Residue substitutions in a nanobody modelled against a Rieske (2Fe-2S) protein

The target was a Rieske (2Fe-2S) protein from Gemmatimonadota, and the sequence used may be a single domain of it.

Target sequence: MSAGDTATAADFTPVAGLRASDLADGQLLQGRHANGTALCIGRHQGALFAVKDSCPHAEFPLSEGSLYPDGELECCWHGARFACRTGKVLRGPAETDLVRFDVEERDGTIWVRRAR

Starting nanobody sequence: DVQLQASGGGSVQAGGSLRLSCVASQNISRFNILGWYRQVPGSQRERVALIYKEPIPYAGSVEGRFTISRDNAKNSIYLQMNNLKPEDSAVYYCRAKSFPQYWGQGTQVTVSS

Computed backbone of the complex, before any changes:
């Protein structure tokens, strides 16, 4: 596989329901993917991240939880924790990683595509 | 479009109780999230109590003192606030969400020592 032969940059779609300026550092907000999927979008140390807005344990929307300074997302229903940038599960009861999206900011609009 | 009308705030001395009510213009069973938030000037709104299928853990500062409930027949959400403290003084907002979200206009709670 040769480097740089993917066309994935053309796969970004705009997020509905919020703008990049709506997100302060440490804040989580819900956005909507073009396909209707709810997204949890946040800002940590200046950088945007996006994950599917559903805790894999019980489907509670992660955008209602907390983002801690160390980059941990916490679902406030049962306390599962995840790394915000990688989606990796860090603490149960959840046992699977989050569905993560690549994120770009373009003229104040947030654009996403499903991460590999 | 959904409208939420919050009421029940007022002034009370510390140790007192208030019951906040929020009446929705549509059937509240359509919403995934129902909740109460509060805000003091200069701060972000903070979650006080929230229902997702069932009440989820309350904010630690109000645990054991506040109880959220709903009455689908009356399209209403309630917050029973007991043993009130001066730090509970804030504007309280009700919220209903299924995307998009809707907020009530707020009701002021003032607790004097």
């Amino acid at each position: 596989m040769s480097a740089g032969d993917t066309a994935t940059a053309a796969d970004f779609t705009p997020v509905a329901g919020l703008r990049a300026s709506d997100l302060a550092d440490g804040q989580l907000l819900q956005g909507r993917h073009a396909n209707g999927t709810a997204l949890c979008i946040g800002r940590h140390q200046g950088a945007l991240f996006a994950v599917k807005d559903s805790c894999p344990h019980a489907e509670f929307p992660l955008s209602e939880g907390s983002l801690y300074p160390d980059g941990e997302l916490e679902c406030c229903w049962h306390g599962a924790r995840f790394a915000c940038r990688t989606g990796k599960v860090l603490r149960g009861p959840a046992e699977t990683d989050l569905v993560r999206f690549d994120v770009e900011e373009r003229d104040g609009t947030i654009w996403v595509r499903r991460a590999r | 479009d959904v409208q939420l009308q919050a009421s029940g705030g007022g002034s009370v001395q510390a140790g007192g109780s208030l019951r906040l009510s929020c009446v929705a213009s549509q059937n509240i069973s359509r919403f995934n999230i129902l909740g109460w938030y509060r805000q003091v000037p200069g701060s972000q709104r903070e979650r006080v109590a929230l229902i997702y299928k069932e009440p989820i853990p309350y904010a630690g500062s109000v645990e054991g003192r506040f109880t959220i409930s709903r009455d689908n027949a009356k399209n209403s959400i309630y917050l029973q606030m007991n043993n009130l403290k001066p730090e509970d003084s804030a504007v309280y907002y009700c919220r209903a969400k299924s995307f998009p979200q809707y907020w009530g206009q707020g009701t002021q709670v003032t607790v004097s020592s």

All structures and effects described here were computed, not measured: each effect rests on how a structure prediction model scored the interface.

The first candidate carried the substitution Ile33→Glu in CDR1 of the nanobody, with residues counted sequentially along each chain. In the starting design, which served as the first baseline, Ile33 lay against Glu64, a helical residue of the target. The candidate ranked far lower, and the starting design remained the baseline. The model settled on no trustworthy placement for the variant, so Glu33 has no contacts to report. A likely reason is charge: the substitution set a second acidic side chain beside the target's Glu64, where repulsion would be expected.

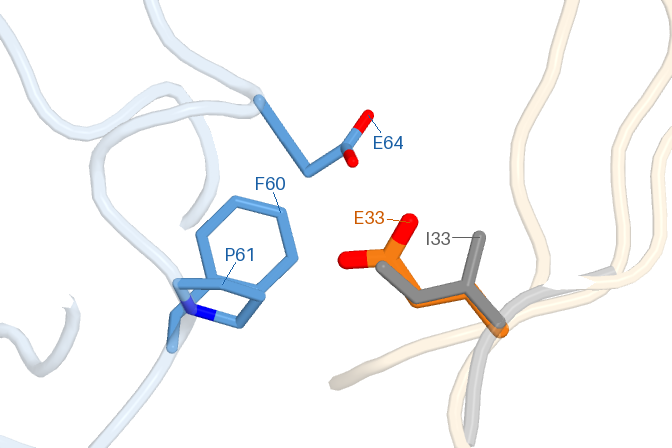
Close-up of Ile33→Glu laid onto the earlier design's pose, with the old side chain in gray, the new one in orange and the target's Phe60, Pro61 and Glu64 in blue. Only one of the repeated predictions is pictured each time, with dashes for its possible hydrogen bonds; the text follows the consensus of the predictions, so the two can differ.

The next candidate changed CDR3 through Arg95→Glu. Arg95 formed a salt bridge with the target's Glu64 in the baseline. Predicted binding was reduced, and the substitution was not kept. Again the model gave no pose that could be relied on. The substitution replaced a positive charge with a negative one opposite an acidic residue, which probably turned an attraction into a repulsion.

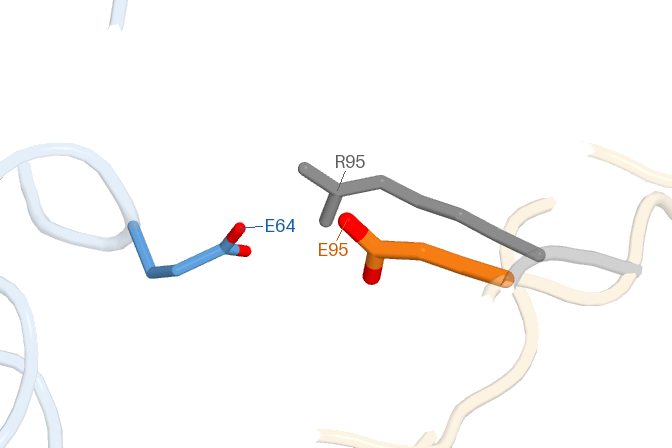
Close-up of Arg95→Glu in the binder, with the target's Glu64.

In CDR2, Pro55→Lys was then introduced. Pro55 had no lasting contact with the target. The modelled interface improved, and Lys55 was carried forward into a new baseline. The new side chain lay against the target's Ala58, Phe60 and Trp77. Its neighbors shifted as well: Leu50 and Pro57 gained contact with Phe60, and Pro57 also reached Cys76, while Tyr52 and Glu54 left Trp77 and Ile56 left Phe60. Lysine's long, flexible chain probably covered target surface that the compact proline could not reach.

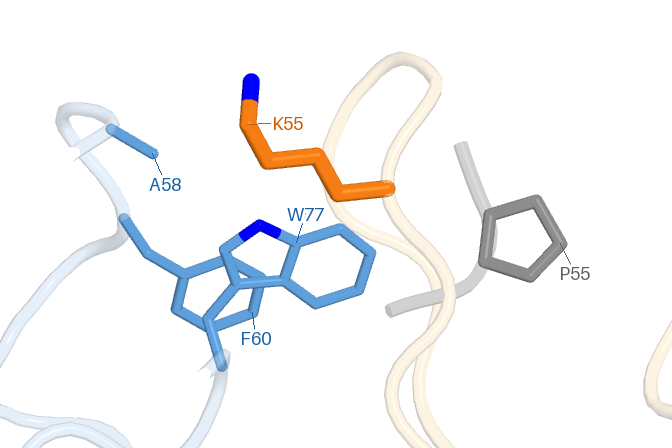
Close-up of Pro55→Lys, the old binder laid onto the new pose, with the target's Ala58, Phe60 and Trp77.

Leu50→Ile, also in CDR2, was tested on that baseline. Leu50 rested against the target's Phe60 and Glu64. Predicted binding was essentially unchanged, and Leu50 was retained. Ile50 touched the same two target residues. The two side chains are similar in size and equally nonpolar, which may be why the exchange mattered so little.

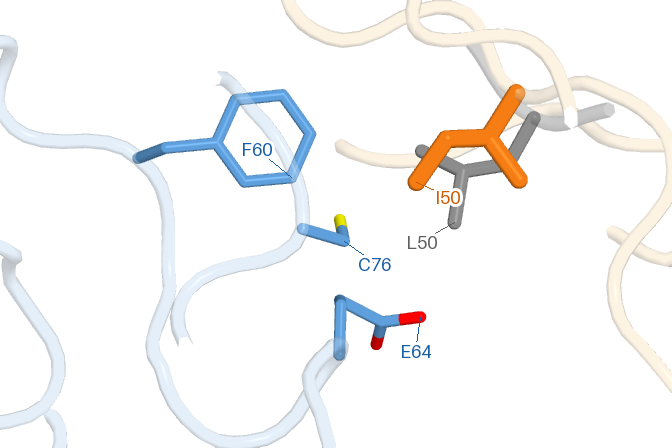
Close-up of Leu50→Ile in the binder, with the target's Phe60, Glu64 and Cys76.

Position 95 was revisited with Arg95→Asn. In the baseline, Arg95 still held its salt bridge to the target's Glu64. The predicted effect was strongly negative, and arginine stayed in place. No dependable pose was obtained. Asparagine is polar but uncharged, and shorter than arginine, so it could not have restored the salt bridge; that loss is the probable cause.

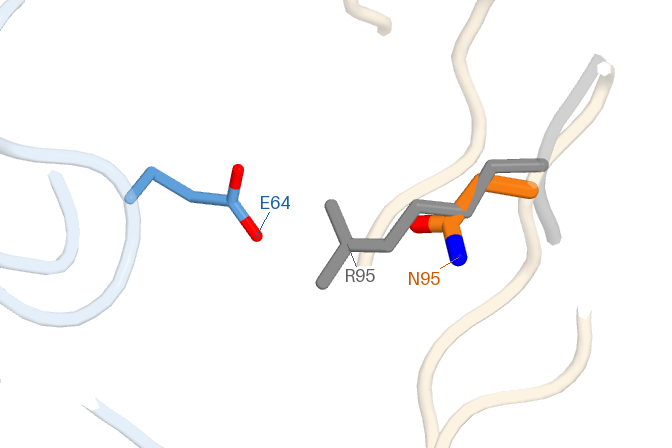
Close-up of Arg95→Asn in the binder, with the target's Glu64.

Another CDR3 candidate carried Ser98→Lys. Ser98 made no steady contact with the target. The candidate ranked level with the baseline, which was left as it was. Lys98 made no steady contact either. The added positive charge apparently found no partner on the target, in keeping with the negligible effect.

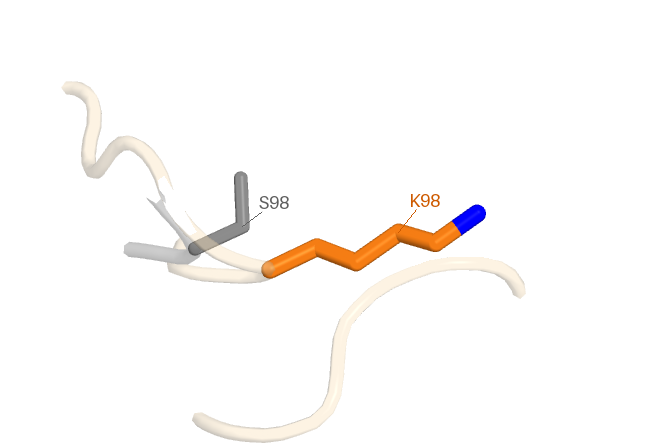
Close-up of Ser98→Lys in the binder, where no target residue is close enough to be drawn.

Gln101→Met followed, near the end of CDR3. Gln101 also lacked any steady contact with the target. Here the modelled interface deteriorated sharply, and the substitution was dropped. The model could not place the variant with confidence. Because the glutamine was not touching the target, the contacts do not explain the loss.

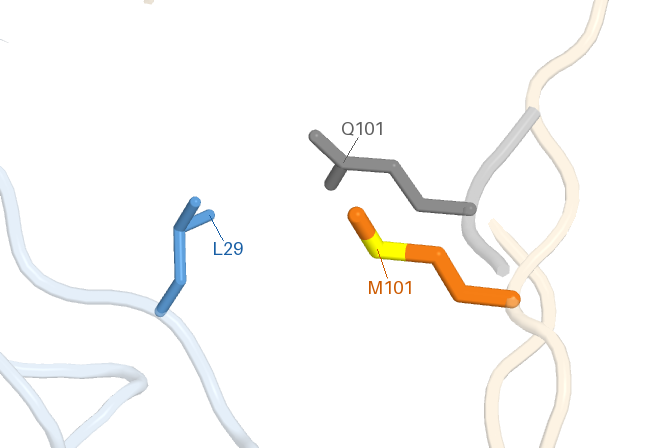
Close-up of Gln101→Met in the binder, with the target's Leu29.

One position earlier in the loop, Pro100→Asp was examined. Pro100 had no steady contact with the target. The candidate ranked higher than the baseline and replaced it, so Asp100 was carried forward. Asp100 itself touched nothing on the target, and the neighboring Lys97 lost its salt bridge with the target's Glu64 while keeping its hydrogen bond to Gln30. The modelled contacts therefore give no reason for the gain. An effect on the loop itself is possible, but the contacts cannot confirm it.

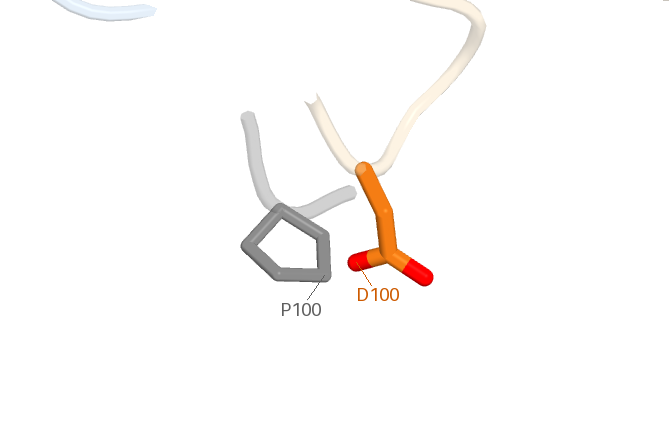
Close-up of Pro100→Asp in the binder, where no target residue is close enough to be drawn.

Phe99→Trp was next, still in CDR3. Phe99 lay against Arg32, on a strand of the target. Predicted binding was improved, and Trp99 joined the baseline. The new side chain contacted Gln30 and Ala38 as well as Arg32. Tryptophan is aromatic like phenylalanine but larger, and the additional surface it buried is the likeliest source of the gain.

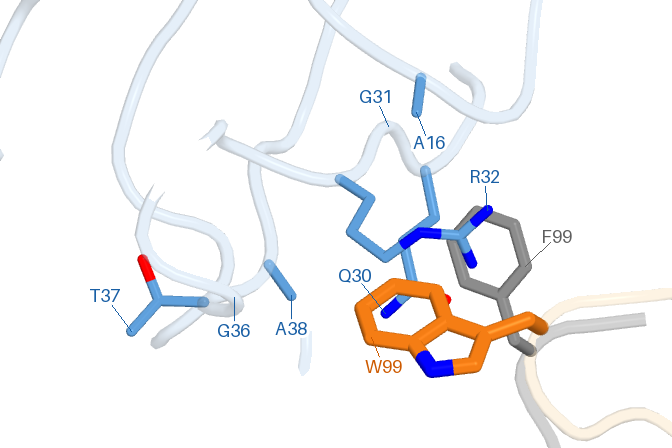
Close-up of Phe99→Trp in the binder, with the target's Ala16, Gln30, Gly31, Arg32, Gly36, Thr37 and Ala38.

With Trp99 in place, Lys97→Asn was tried. Lys97 was hydrogen bonded to the target's Gln30. The candidate ranked far lower, and Lys97 was kept. No reliable pose emerged for the variant. Asparagine can form hydrogen bonds too, but it is shorter and carries no charge, so it may have been unable to reach Gln30 as lysine did.

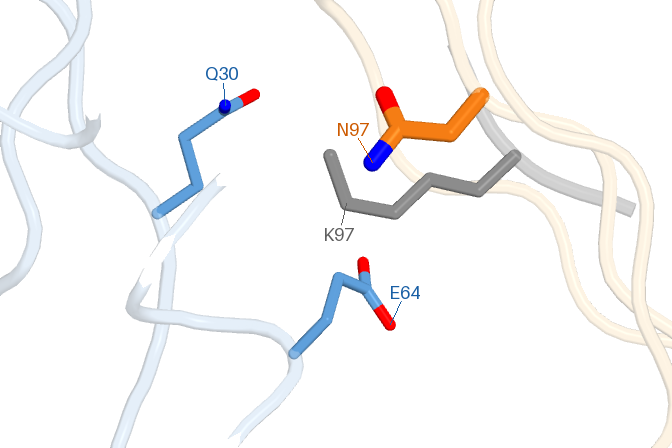
Close-up of Lys97→Asn in the binder, with the target's Gln30 and Glu64.

The substitution Trp99→Ser tested the newly installed aromatic residue. Trp99 covered the target's Gln30, Arg32 and Ala38. Removing it had a large negative predicted effect, and the baseline stood. The model offered no confident arrangement for Ser99. Serine is small and polar, and would be expected to give up nearly all the surface that the indole ring had buried.

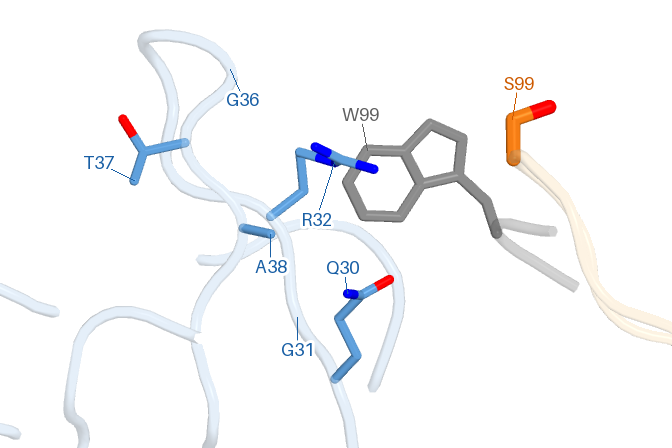
Close-up of Trp99→Ser in the binder, with the target's Gln30, Gly31, Arg32, Gly36, Thr37 and Ala38.

The next candidate returned to CDR2 with Tyr52→Arg. Tyr52 sat against Phe60 and Pro61 in a loop of the target. The modelled interface deteriorated severely, and Tyr52 was retained. The variant had no trustworthy pose. Arginine is long enough to span a similar distance, but it is charged and lacks an aromatic ring, which probably suited the nonpolar pair of Phe60 and Pro61 poorly.

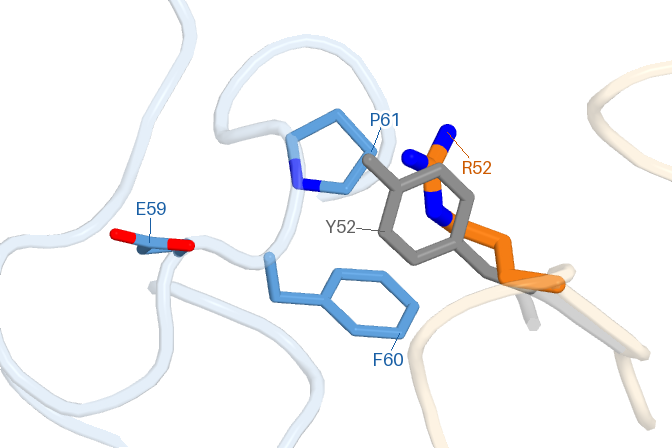
Close-up of Tyr52→Arg laid onto the earlier design's pose, with the target's Glu59, Phe60 and Pro61.

In CDR1, Ile33→Val was a smaller change than the glutamate tested earlier. Ile33 still rested on the target's Glu64. The candidate ranked about equal to the baseline, and isoleucine was kept. Val33 maintained the contact with Glu64. Valine is only slightly smaller and just as nonpolar, which fits the lack of any clear effect.

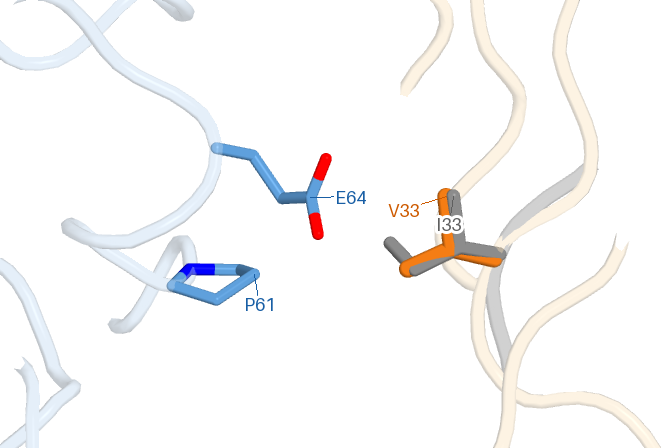
Close-up of Ile33→Val in the binder, with the target's Pro61 and Glu64.

Arg95→Lys then exchanged one positively charged residue for another. Arg95 formed its salt bridge with the target's Glu64. Predicted binding was reduced nonetheless, and arginine remained. Lys95 was modelled with the same salt bridge, so the contacts alone do not account for the drop. Charge at this position seems not to be sufficient; arginine's larger, flatter charged group may have fitted better.

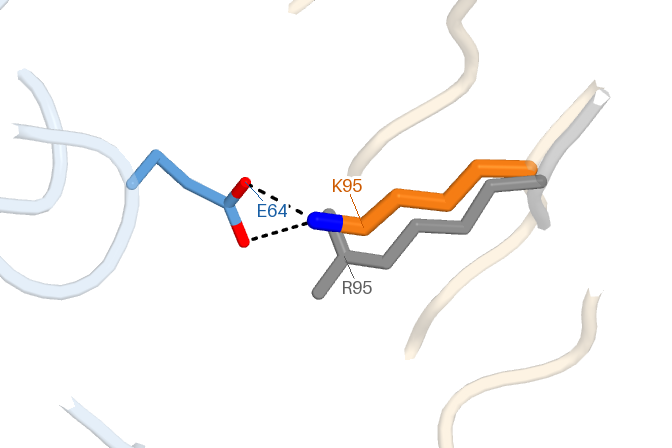
Close-up of Arg95→Lys in the binder, with the target's Glu64.

A second replacement at position 97, Lys97→Thr, was also modelled. Lys97 was engaged with the target's Gln30 through a hydrogen bond. The candidate fell far below the baseline and was set aside. As with asparagine, no dependable pose resulted. Threonine is likewise short and uncharged, so loss of lysine's reach, its charge or both could be responsible.

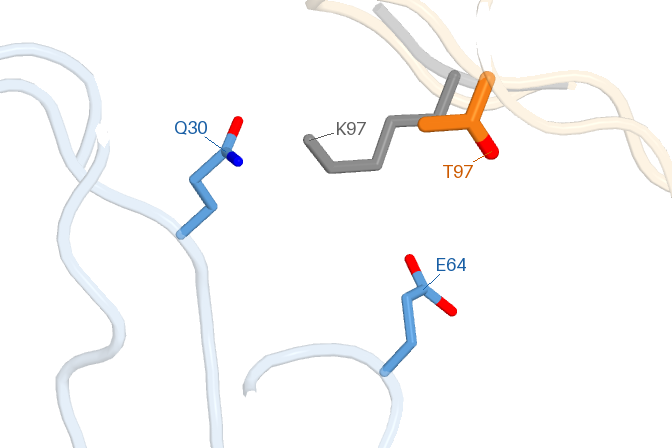
Close-up of Lys97→Thr in the binder, with the target's Gln30 and Glu64.

Arg95→His placed a ring at the salt-bridge position. Until then, Arg95 had continued to pair with the target's Glu64. The predicted effect was negative and large, and Arg95 was kept once more. The variant could not be placed confidently. Histidine is shorter than arginine and mostly uncharged near neutral pH, so it was probably a weak substitute as a partner for Glu64.

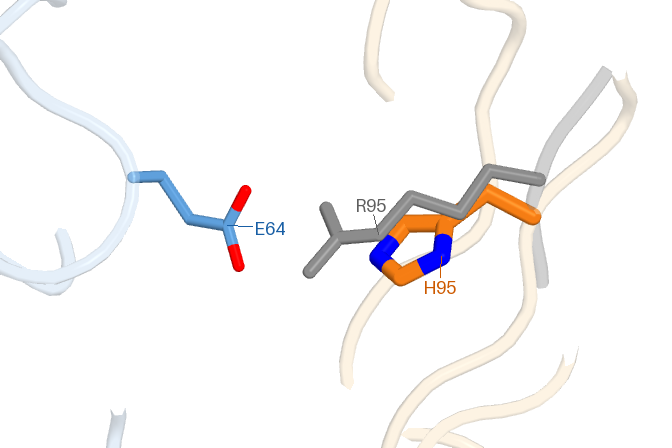
Close-up of Arg95→His in the binder, with the target's Glu64.

Leu50→Gly took the CDR2 position to its smallest possible side chain. Leu50 was in contact with the target's Phe60 and Glu64. The candidate ranked far lower, leaving the baseline unaltered. Gly50 had no steady contact with the target. Without a side chain, glycine could not fill the space leucine had occupied, and this loss of nonpolar contact is the likely reason.

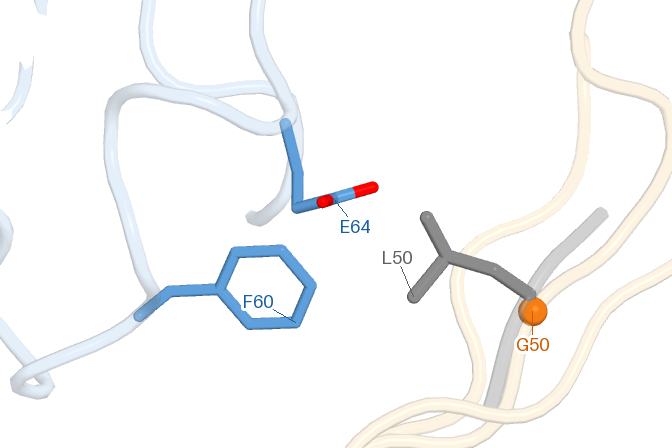
Close-up of Leu50→Gly in the binder, with the target's Phe60 and Glu64.

The same position was then enlarged by Leu50→Trp. The baseline's Leu50 again touched the target's Phe60 and Glu64. The modelled interface improved, and Trp50 was carried forward. It contacted Phe60, Pro61, Glu64, Cys76 and Trp77. Nearby, Arg47 gained a hydrogen bond to the backbone of Cys76 and contact with Trp77, whereas Lys55 lost Trp77 and Pro57 lost Cys76. The broad aromatic side chain probably buried more of the target's nonpolar surface, outweighing those smaller losses.

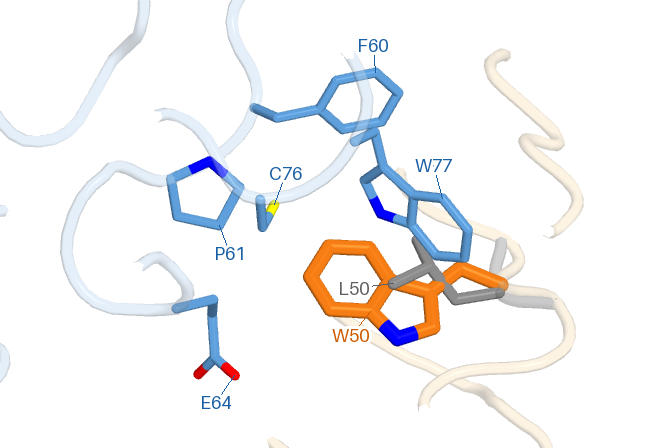
Close-up of Leu50→Trp, the old binder laid onto the new pose, with the target's Phe60, Pro61, Glu64, Cys76 and Trp77.

This last candidate was the best overall. It combined Leu50→Trp, Pro55→Lys, Phe99→Trp and Pro100→Asp, ranked far higher than the starting design, and had a confidently predicted interface.

Final nanobody sequence: DVQLQASGGGSVQAGGSLRLSCVASQNISRFNILGWYRQVPGSQRERVAWIYKEKIPYAGSVEGRFTISRDNAKNSIYLQMNNLKPEDSAVYYCRAKSWDQYWGQGTQVTVSS

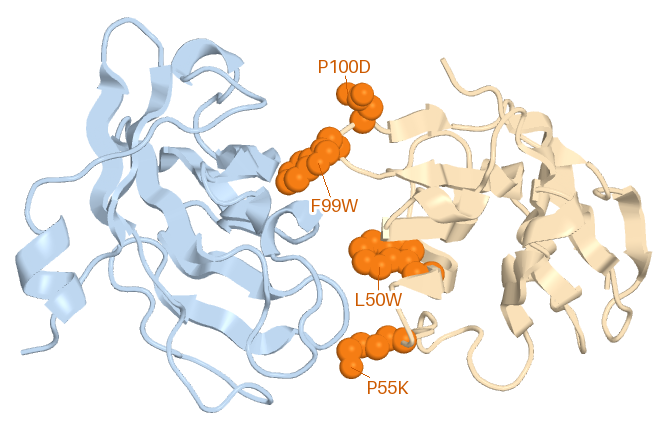
The whole final complex, with the target in pale blue, the binder in pale orange and the side chains that differ from the starting design as orange spheres.

Taken together, the predictions favor a binder that meets this target in two areas. Around the target's Phe60, Pro61, Cys76 and Trp77, CDR2 should present broad, largely nonpolar surface. Position 50 favored tryptophan, accepted leucine or isoleucine about equally, and did not tolerate glycine. Tyr52 is best kept, since arginine failed there, and a long lysine at position 55 was preferred to proline. Arg47 also contributed contacts in the final model, but it was never varied.

At the target's Glu64, the predictions favor arginine at position 95. Lysine kept the salt bridge yet ranked lower, and asparagine, histidine and glutamate all did worse than arginine. Position 33, beside the same glutamate, suited isoleucine or valine; an acidic residue should be avoided there. Along the target's Gln30, Arg32 and Ala38, CDR3 should offer a large aromatic residue at position 99, with tryptophan ahead of phenylalanine and serine a poor choice. Lysine should stay at position 97, where neither short, uncharged replacement held up.

Some lessons carry less explanation. Asp100 was favored and Met101 strongly disfavored, although neither result can be read from target contacts, while position 98 was indifferent to lysine. Residues that do not touch the target can therefore still matter in the predictions, and they should be changed with as much caution as those that do.